Designing a minibinder for the ATP synthase delta chain

The surface this binder covers is a mostly helical stretch of the target, with adjoining loops, where hydrophobic side chains lie among polar and charged ones. The target is an ATP synthase delta chain, or possibly one domain of it, from a hydrothermal vent metagenome. Every structure and binding outcome here is a computed prediction, and none has been measured.

Target sequence: MKETAIASRYAKAFAESLGEGPLLDNIRKELDGVAEIFEENKQLRTIMLNPAIPLSVKKNVLEDIGAKIGVTQGTLKALLLVLTNGRINILKQIAEEFEKLVFETLGRVRVEVTSAMELSEDEMAALGEKLTALTGKKAVVDMKVDRSLIGGIVTKIGSSVSDGSVKNQLKTLQVGIN

The starting binder has 77 residues and two main helices: SLEEEKEKLKAEIKKKARELAPGLKKFFKRKLKKVKKKKEKGLMEPAEADRKIAILESAIPGLPEMVKRLEKVVDAN

Computed backbone of the complex, before any changes:
Amino acid sequence: MKETAIASRYAKAFAESLGEGPLLDNIRKELDGVAEIFEENKQLRTIMLNPAIPLSVKKNVLEDIGAKIGVTQGTLKALLLVLTNGRINILKQIAEEFEKLVFETLGRVRVEVTSAMELSEDEMAALGEKLTALTGKKAVVDMKVDRSLIGGIVTKIGSSVSDGSVKNQLKTLQVGIN
Amino acid sequence: SLEEEKEKLKAEIKKKARELAPGLKKFFKRKLKKVKKKKEKGLMEPAEADRKIAILESAIPGLPEMVKRLEKVVDAN
């Protein structure tokens, strides 16, 4: 909880200082990429979190990784600020809070969809239209296949999980009737 | 001595820096495989997939040079 509040402050500062619209969406993608590397690479975490390792070494590691994946100067400045303020341990949370702010500005929402079967191109398009209609926002869909599912689709919108997302929207309409 | 302890610390940091490259290589290879699979299944825009593939394919062979740069930074500190 306290770390989420700190992450939100960084995310707000970045949204206010690093650009607008498409530039912020590009920075969001780049931050997600670096955060994923940080979360999945134990040796990177060990280097970045060890207080005995000089800050100059940590800066060069971030600069080198950023160069390898082609991040922009805005993203690199954000990463270095997080590092120098001693908050690199919450980089994933900062990236998540930044996504929320950027997506709100762009009228987007991240949707994770888990289905028993691969969806055709037509099925994906239909799903995207339904999710857009239900949320009022453009759905950015992350698709997963889990063949152990017994029919249907599991949809996660933001932090909410909904089995058959239409049911949640039907509850909203029912409240209006009753 | 203090100088000996400083050189031992530098050696340990360099060892950690060298150990970083295999982990990053494994991560970049996994990510590359995932992007190629999404492109094959039509789950990602082809131009976007091609950009990500090109970036990841160039990053992997550059990891030894990254380690050499980090070792020079450690020696300078």

At the outset, the binder's first helix runs across target Ile53, Ile47, Leu44 and Ile37, and forms salt bridges with target Glu36 and Glu40. Its second helix follows the target from Ile69 back to Val57. Each step mutates the working design, the best one so far, and is compared with it.

1. Would L20E help or hurt the interaction with the target? It is predicted to hurt badly. Binder Leu20, in the first helix, rests against target Gln43, Leu44 and Ile47. With glutamate there, the binder finds no reliable placement. The likely problem is that a carboxylate must give up its surrounding water to enter this largely hydrophobic spot, and none of those residues offers a positive charge in return.

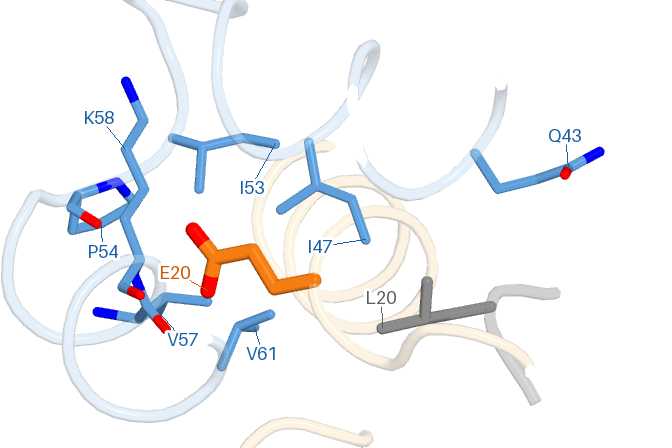
L20E laid onto the earlier design's pose near target Gln43, Ile47 and Val61, with the old side chain gray, the new one orange and target residues blue. Each close-up shows one of several predicted models, with close polar atoms joined by dashes; the description keeps to bonds found in a majority of the models.

2. How does a binder carrying both E19D and L70H compare with the working design? It probably underperforms by a wide margin. Binder Glu19, in the first helix, touches target Gln43, while Leu70, in the second, lies against target Asn60 and Val61. The double mutant has no dependable bound arrangement. Aspartate shortens the reach of one side chain, and histidine puts a polar ring in place of a hydrophobic contact. Either could be responsible, and this step cannot separate them.

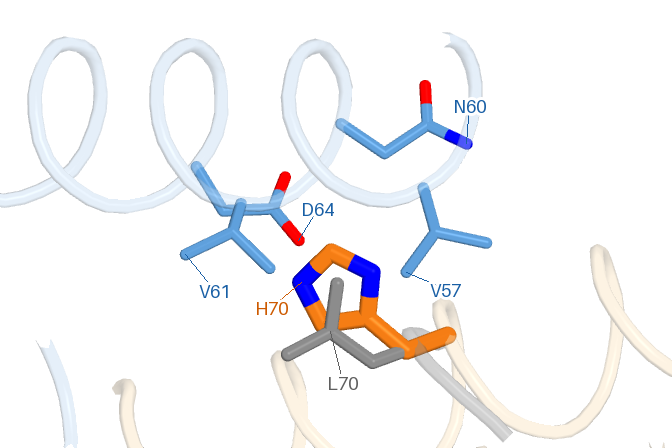
L70H with target Val57, Asn60, Val61 and Asp64.

3. Is the variant with L2P and K37R better, worse or tied? Better, according to the prediction. Both positions belong to the binder's first helix, and neither keeps a steady contact with the target before or after. Proline is often comfortable at the start of a helix, and arginine preserves lysine's positive charge, but the contacts do not explain the gain, and neither mutation can be credited alone. Both enter the working design.

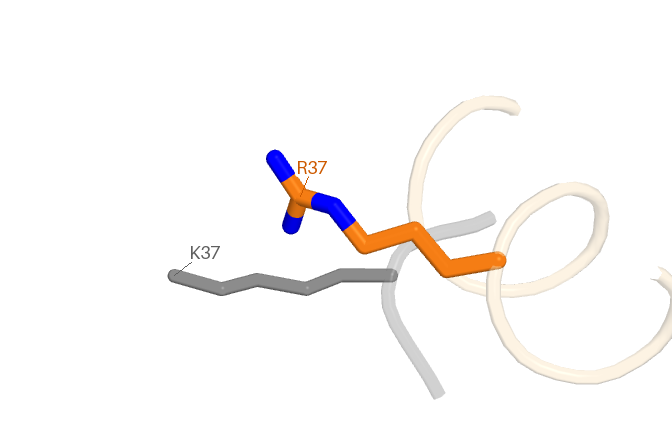
K37R, with no target residue close enough to be drawn.

4. Is the I13W variant worse at binding than the working design? Yes, it is predicted to be far worse. Binder Ile13, in the first helix, meets Ile53 in a target loop, pairing two compact hydrophobic side chains. With tryptophan, the model cannot settle on how the binder sits. Since tryptophan is also largely hydrophobic, size and shape are the more plausible trouble: its rigid double ring may not fit where isoleucine does.

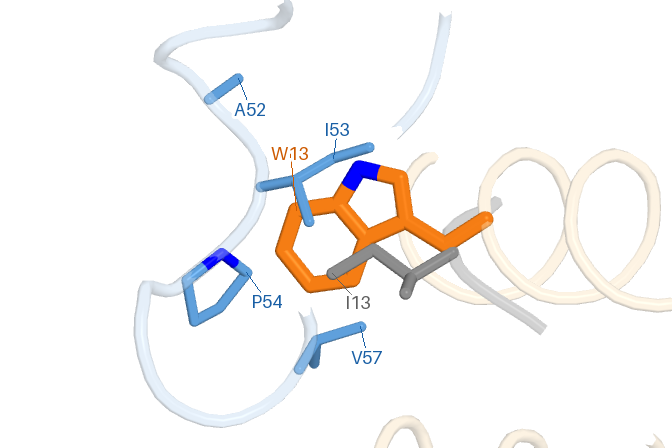
I13W beside target Ala52, Ile53, Pro54 and Val57.

5. Is M66Y a gain, a loss or neutral for binding? A large loss, as modelled. Binder Met66, in the second helix, lies along target Asp64, and the tyrosine variant yields no trustworthy complex. Methionine is slender and flexible, so it can follow the contour of a neighbouring helix. A stiff aromatic ring tipped with a hydroxyl probably cannot adapt in the same way.

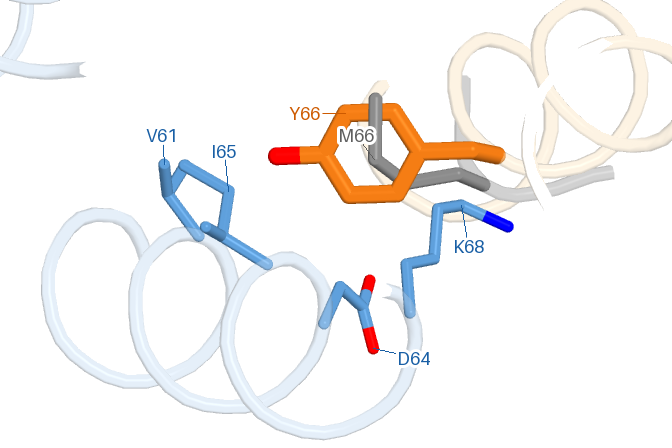
M66Y among target Val61, Asp64, Ile65 and Lys68.

6. Does L63V damage binding to the target? It does; predicted binding suffers severely. Binder Leu63, in the second helix, only grazes target Lys68, yet valine leaves the binder without a clear position on the target. So faint a contact does not explain the result. Valine is shorter and less suited to helices, so one possibility is that leucine supports the binder's own shape.

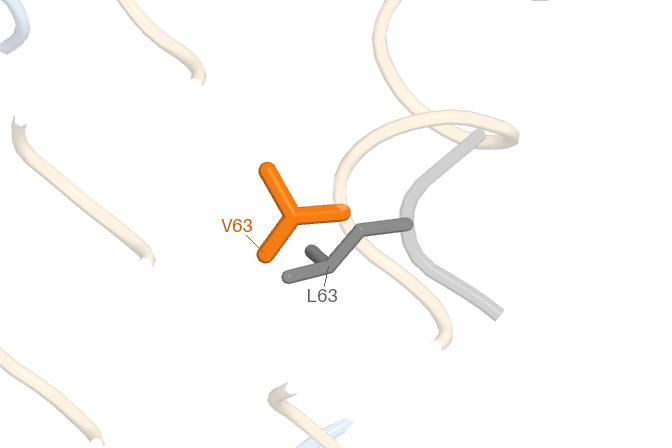
L63V, with no target residue near enough to appear.

7. Would L70K help or hurt the interaction? The prediction is that it hurts greatly. Binder Leu70 covers target Asn60 and Val61, and with lysine no convincing docked structure emerges. Target Asp64 is nearby, but a charged side chain appears to be a poor replacement for leucine over a valine. This mutation comes alone, so it shows that position 70 is sensitive. It makes histidine a plausible culprit in step 2, without clearing E19D.

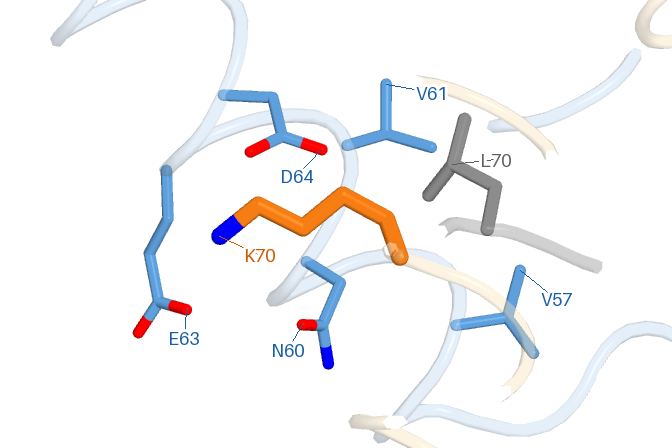
L70K laid onto the earlier design's pose, with target Val57, Asn60, Val61, Glu63 and Asp64.

8. How does F28W measure up against the working design? It probably falls far short. Binder Phe28, in the first helix, presses against target Lys68 and Ile69. Once it becomes tryptophan, the binding arrangement is uncertain. Swapping one aromatic residue for another looks conservative, but tryptophan is wider and adds a polar NH group. The space beside target Ile69 may suit only the smaller, wholly nonpolar ring.

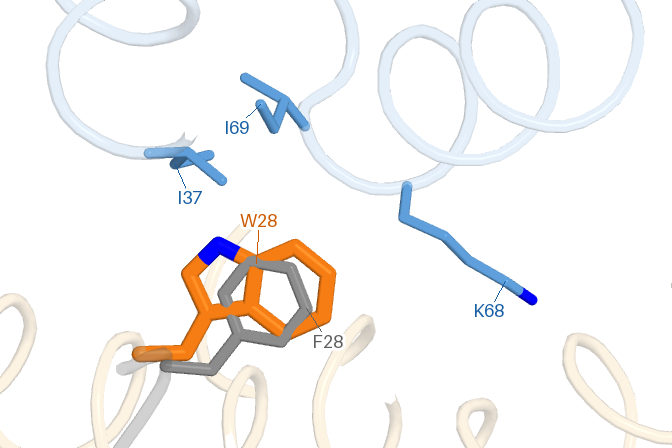
F28W next to target Ile37, Lys68 and Ile69.

9. Does N77Q come out better, worse or tied? Better, in the model. Binder Asn77, the final residue, lies just past the second helix, touching target Pro54 and hydrogen bonding to target Ser56. Glutamine keeps both interactions and also reaches target Val57. It has the same amide group on a chain one carbon longer, which seems to add hydrophobic contact without sacrificing the hydrogen bond. Gln77 is carried forward.

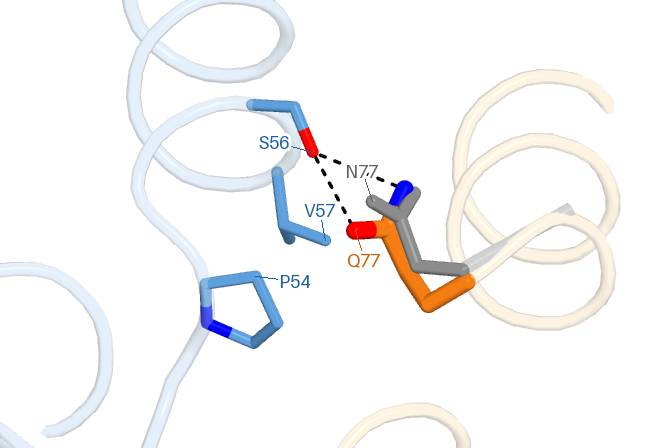
N77Q with target Pro54, Ser56 and Val57.

10. Is the A17L variant worse at binding than the working design? No, it is predicted to be better. Binder Ala17, in the first helix, just brushes target Ile47. Leucine brushes both Ile47 and target Val61. These contacts are light, so the explanation is tentative, but the larger hydrophobic side chain may occupy space that alanine leaves empty, while still suiting a helix. Leu17 joins the working design.

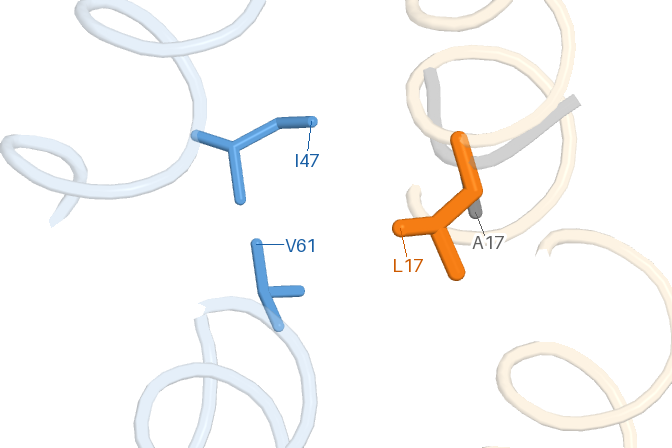
A17L with target Ile47 and Val61.

11. Do L24Y and R30Q together bring a gain, a loss or no change? A heavy predicted loss. Both lie in the binder's first helix. Leu24 rests against target Ile65 and hydrogen bonds through its backbone to target Asn41, while Arg30 forms a salt bridge with target Glu40. The double mutant cannot be placed with any assurance. Tyrosine may crowd the leucine's site, and glutamine lacks the charge for a salt bridge, but this step alone cannot divide the blame.

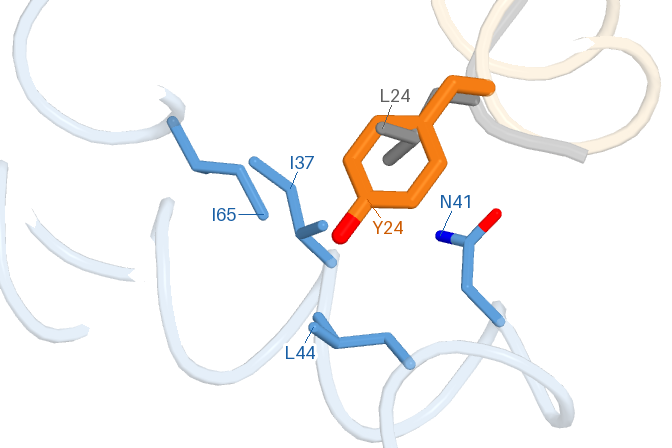
L24Y laid onto the earlier design's pose, among target Ile37, Asn41, Leu44 and Ile65.

12. Does E65D damage binding? It doesn't; predicted binding is about the same. Binder Glu65 sits in the second helix with no lasting target contact, and aspartate makes none either. The mutation keeps the negative charge and shortens a side chain that the interface apparently does not use. The working design keeps Glu65.

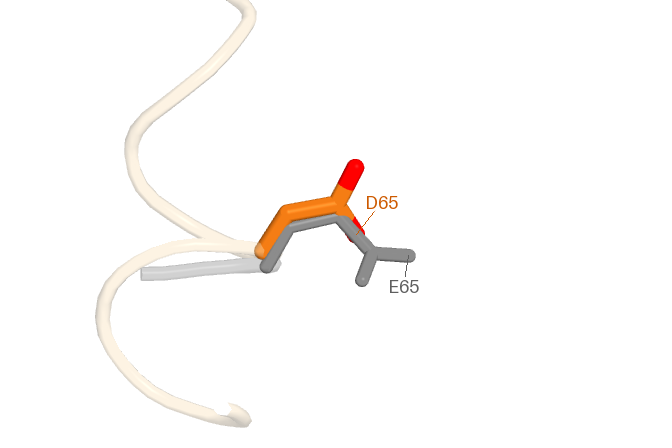
E65D, with no target residue within drawing range.

13. Would M66N help or hurt the interaction? It is expected to hurt. In the current working design, binder Met66 lies along target Asp64 and Lys68. Asparagine hydrogen bonds to both, but elsewhere binder Leu24 loses its contact with target Ile65. New hydrogen bonds need not pay for lost packing, because exposed polar groups can already bond to water. Taken with the tyrosine result, this suggests that the position prefers a long, flexible, nonpolar side chain. Met66 stays.

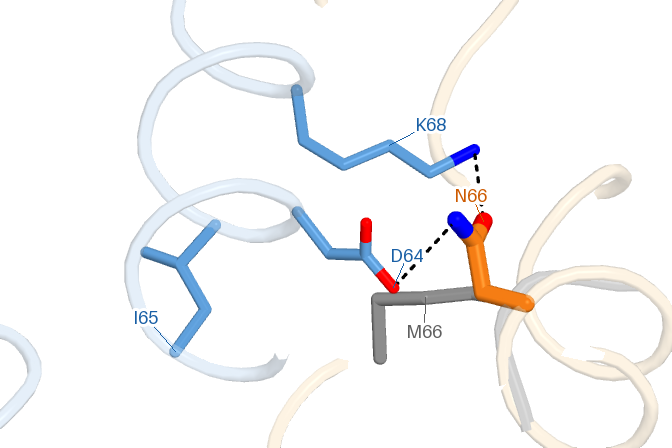
M66N near target Asp64, Ile65 and Lys68.

14. How does E5G compare with the working design? It probably matches it. Binder position 5 is near the beginning of the first helix and has no regular contact with the target as either glutamate or glycine. Glycine tends to loosen a helix, but any such effect seems to matter little this close to the end of the chain. The mutation is not kept.

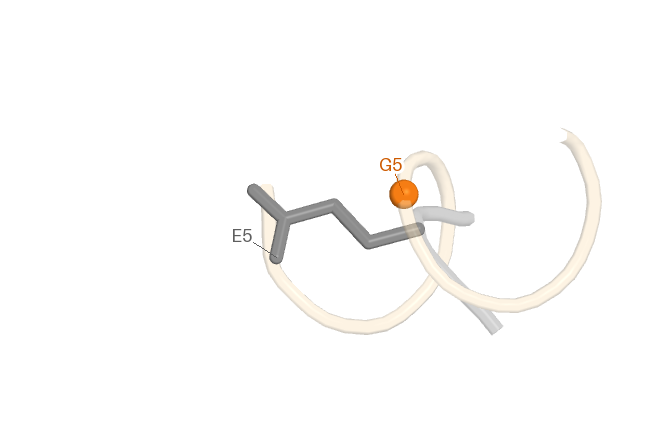
E5G, with no target residue close enough to show.

15. Is L43T better, worse or tied? A tie, by prediction. Binder Leu43 lies in the loop between the helices. It touches target Met143 in the starting design, but has no steady target contact in the working design, and neither does threonine. A smaller, more polar residue therefore seems acceptable here. With nothing gained, Leu43 remains.

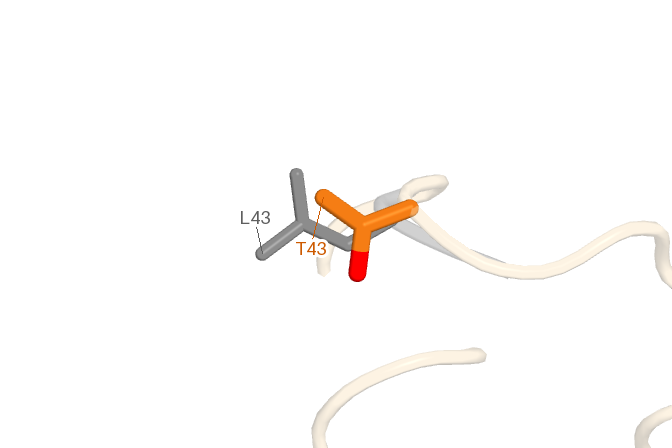
L43T, with no target residue near enough to be drawn.

16. Is the R30Y variant worse at binding than the working design? No, it is modelled as roughly equivalent. The salt bridge from binder Arg30 to target Glu40 disappears, and tyrosine forms no lasting contact in its place. The bridge appears dispensable, perhaps because water competes for both charges. This points suspicion toward L24Y in step 11, although neither mutation in that pair is tested alone. Arg30 is retained.

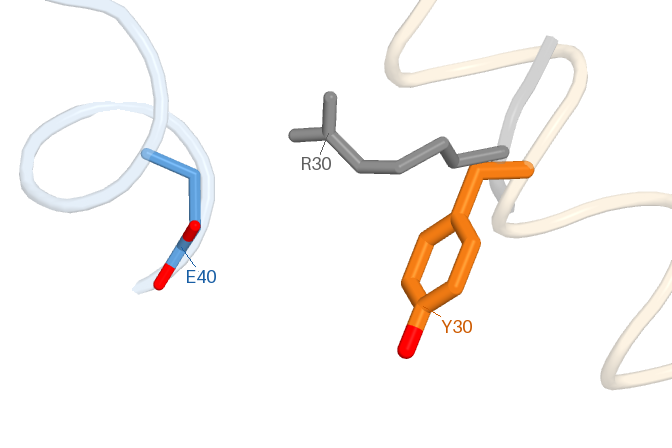
R30Y with target Glu40.

17. Is L20G a gain, a loss or neutral? Neutral, in the prediction. Binder Leu20's contacts with target Gln43, Leu44 and Ile47 go, and glycine makes a backbone hydrogen bond to target Asn41. Binder Leu9 gains contact with target Ala52, Leu17 settles against target Ile47, and Leu24 trades target Ile65 for Ile37. Meanwhile, binder Phe27 loses target Glu40, and binder Ile55 loses target Ile69. This rearrangement may compensate for the missing side chain. It also suggests that the trouble in step 1 is the introduced glutamate more than the absent leucine. The working design keeps Leu20.

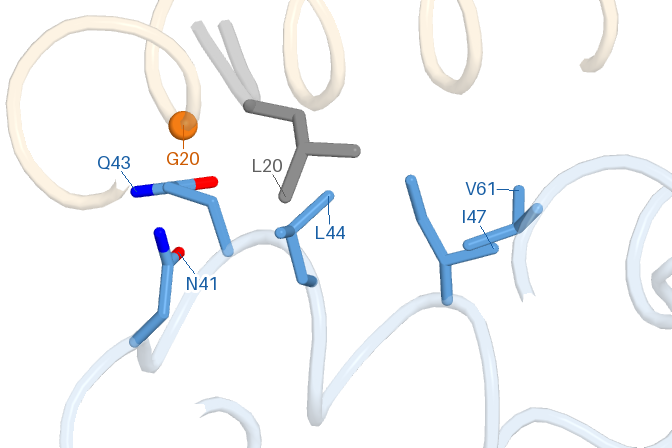
L20G with target Asn41, Gln43, Leu44, Ile47 and Val61.

18. Do K38A and S58N together damage binding? They don't; computed binding holds about level. Binder position 38, in the first helix, and position 58, in the second, have no steady target contact before or after. Elsewhere, binder Leu20 loses target Gln43 and Ile47 but gains a backbone hydrogen bond to target Asn41, and binder Leu70 picks up target Asp64. These shifts may offset one another, and cannot be traced to either mutation. Neither is carried forward.

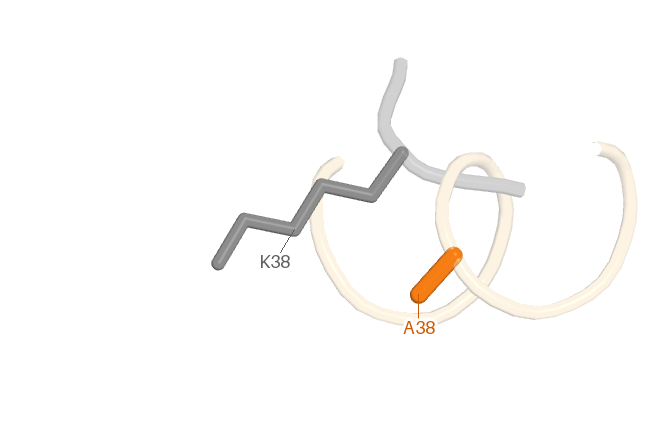
K38A, with no target residue close enough to appear.

The best design overall is the one reached in step 10, carrying L2P, A17L, K37R and N77Q. It is predicted to bind far better than the starting design, and its interface is modelled with confidence.

Final sequence: SPEEEKEKLKAEIKKKLRELAPGLKKFFKRKLKKVKRKKEKGLMEPAEADRKIAILESAIPGLPEMVKRLEKVVDAQ

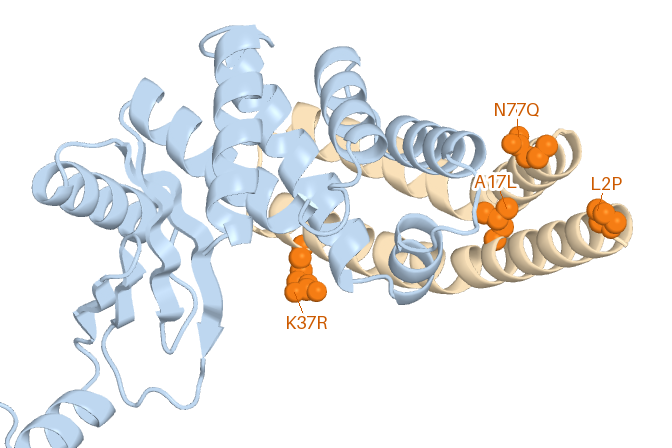
The final complex, with the target pale blue, the binder pale orange and the side chains that differ from the start as orange spheres.

For this target, the predictions favor hydrophobic side chains of well-matched size along both binder helices. In the first, that means Ile13 against target Ile53, Leu17 near target Ile47 and Val61, and Phe28 against target Ile69. Leu24 against target Ile65 probably belongs with them. In the second, it means flexible Met66 along target Asp64 and Lys68, and Leu70 over target Asn60 and Val61. Leu63 is also favored, despite its slight contact. At the binder's tip, Gln77 suits the mixed surface of target Pro54, Ser56 and Val57. Pro2 and Arg37 are favored as a pair, for reasons the contacts leave open.

The final model also has binder Phe27 against target Ile37, binder Val73 and Val74 against target Val57, and salt bridges from binder Lys31, Lys41 and Arg69 to target Glu36, Glu118 and Asp64, respectively. These positions are untested, and the result at Arg30 shows that a modelled salt bridge need not be essential.

The predictions leave some freedom at binder positions 5, 30, 38, 43, 58 and 65, and even allow glycine at 20. They argue against glutamate at 20 or lysine at 70, against bulkier rings at 13, 28, 66 and possibly 24, against shortening Leu63 to valine, and against trading the packing of Met66 for hydrogen bonds.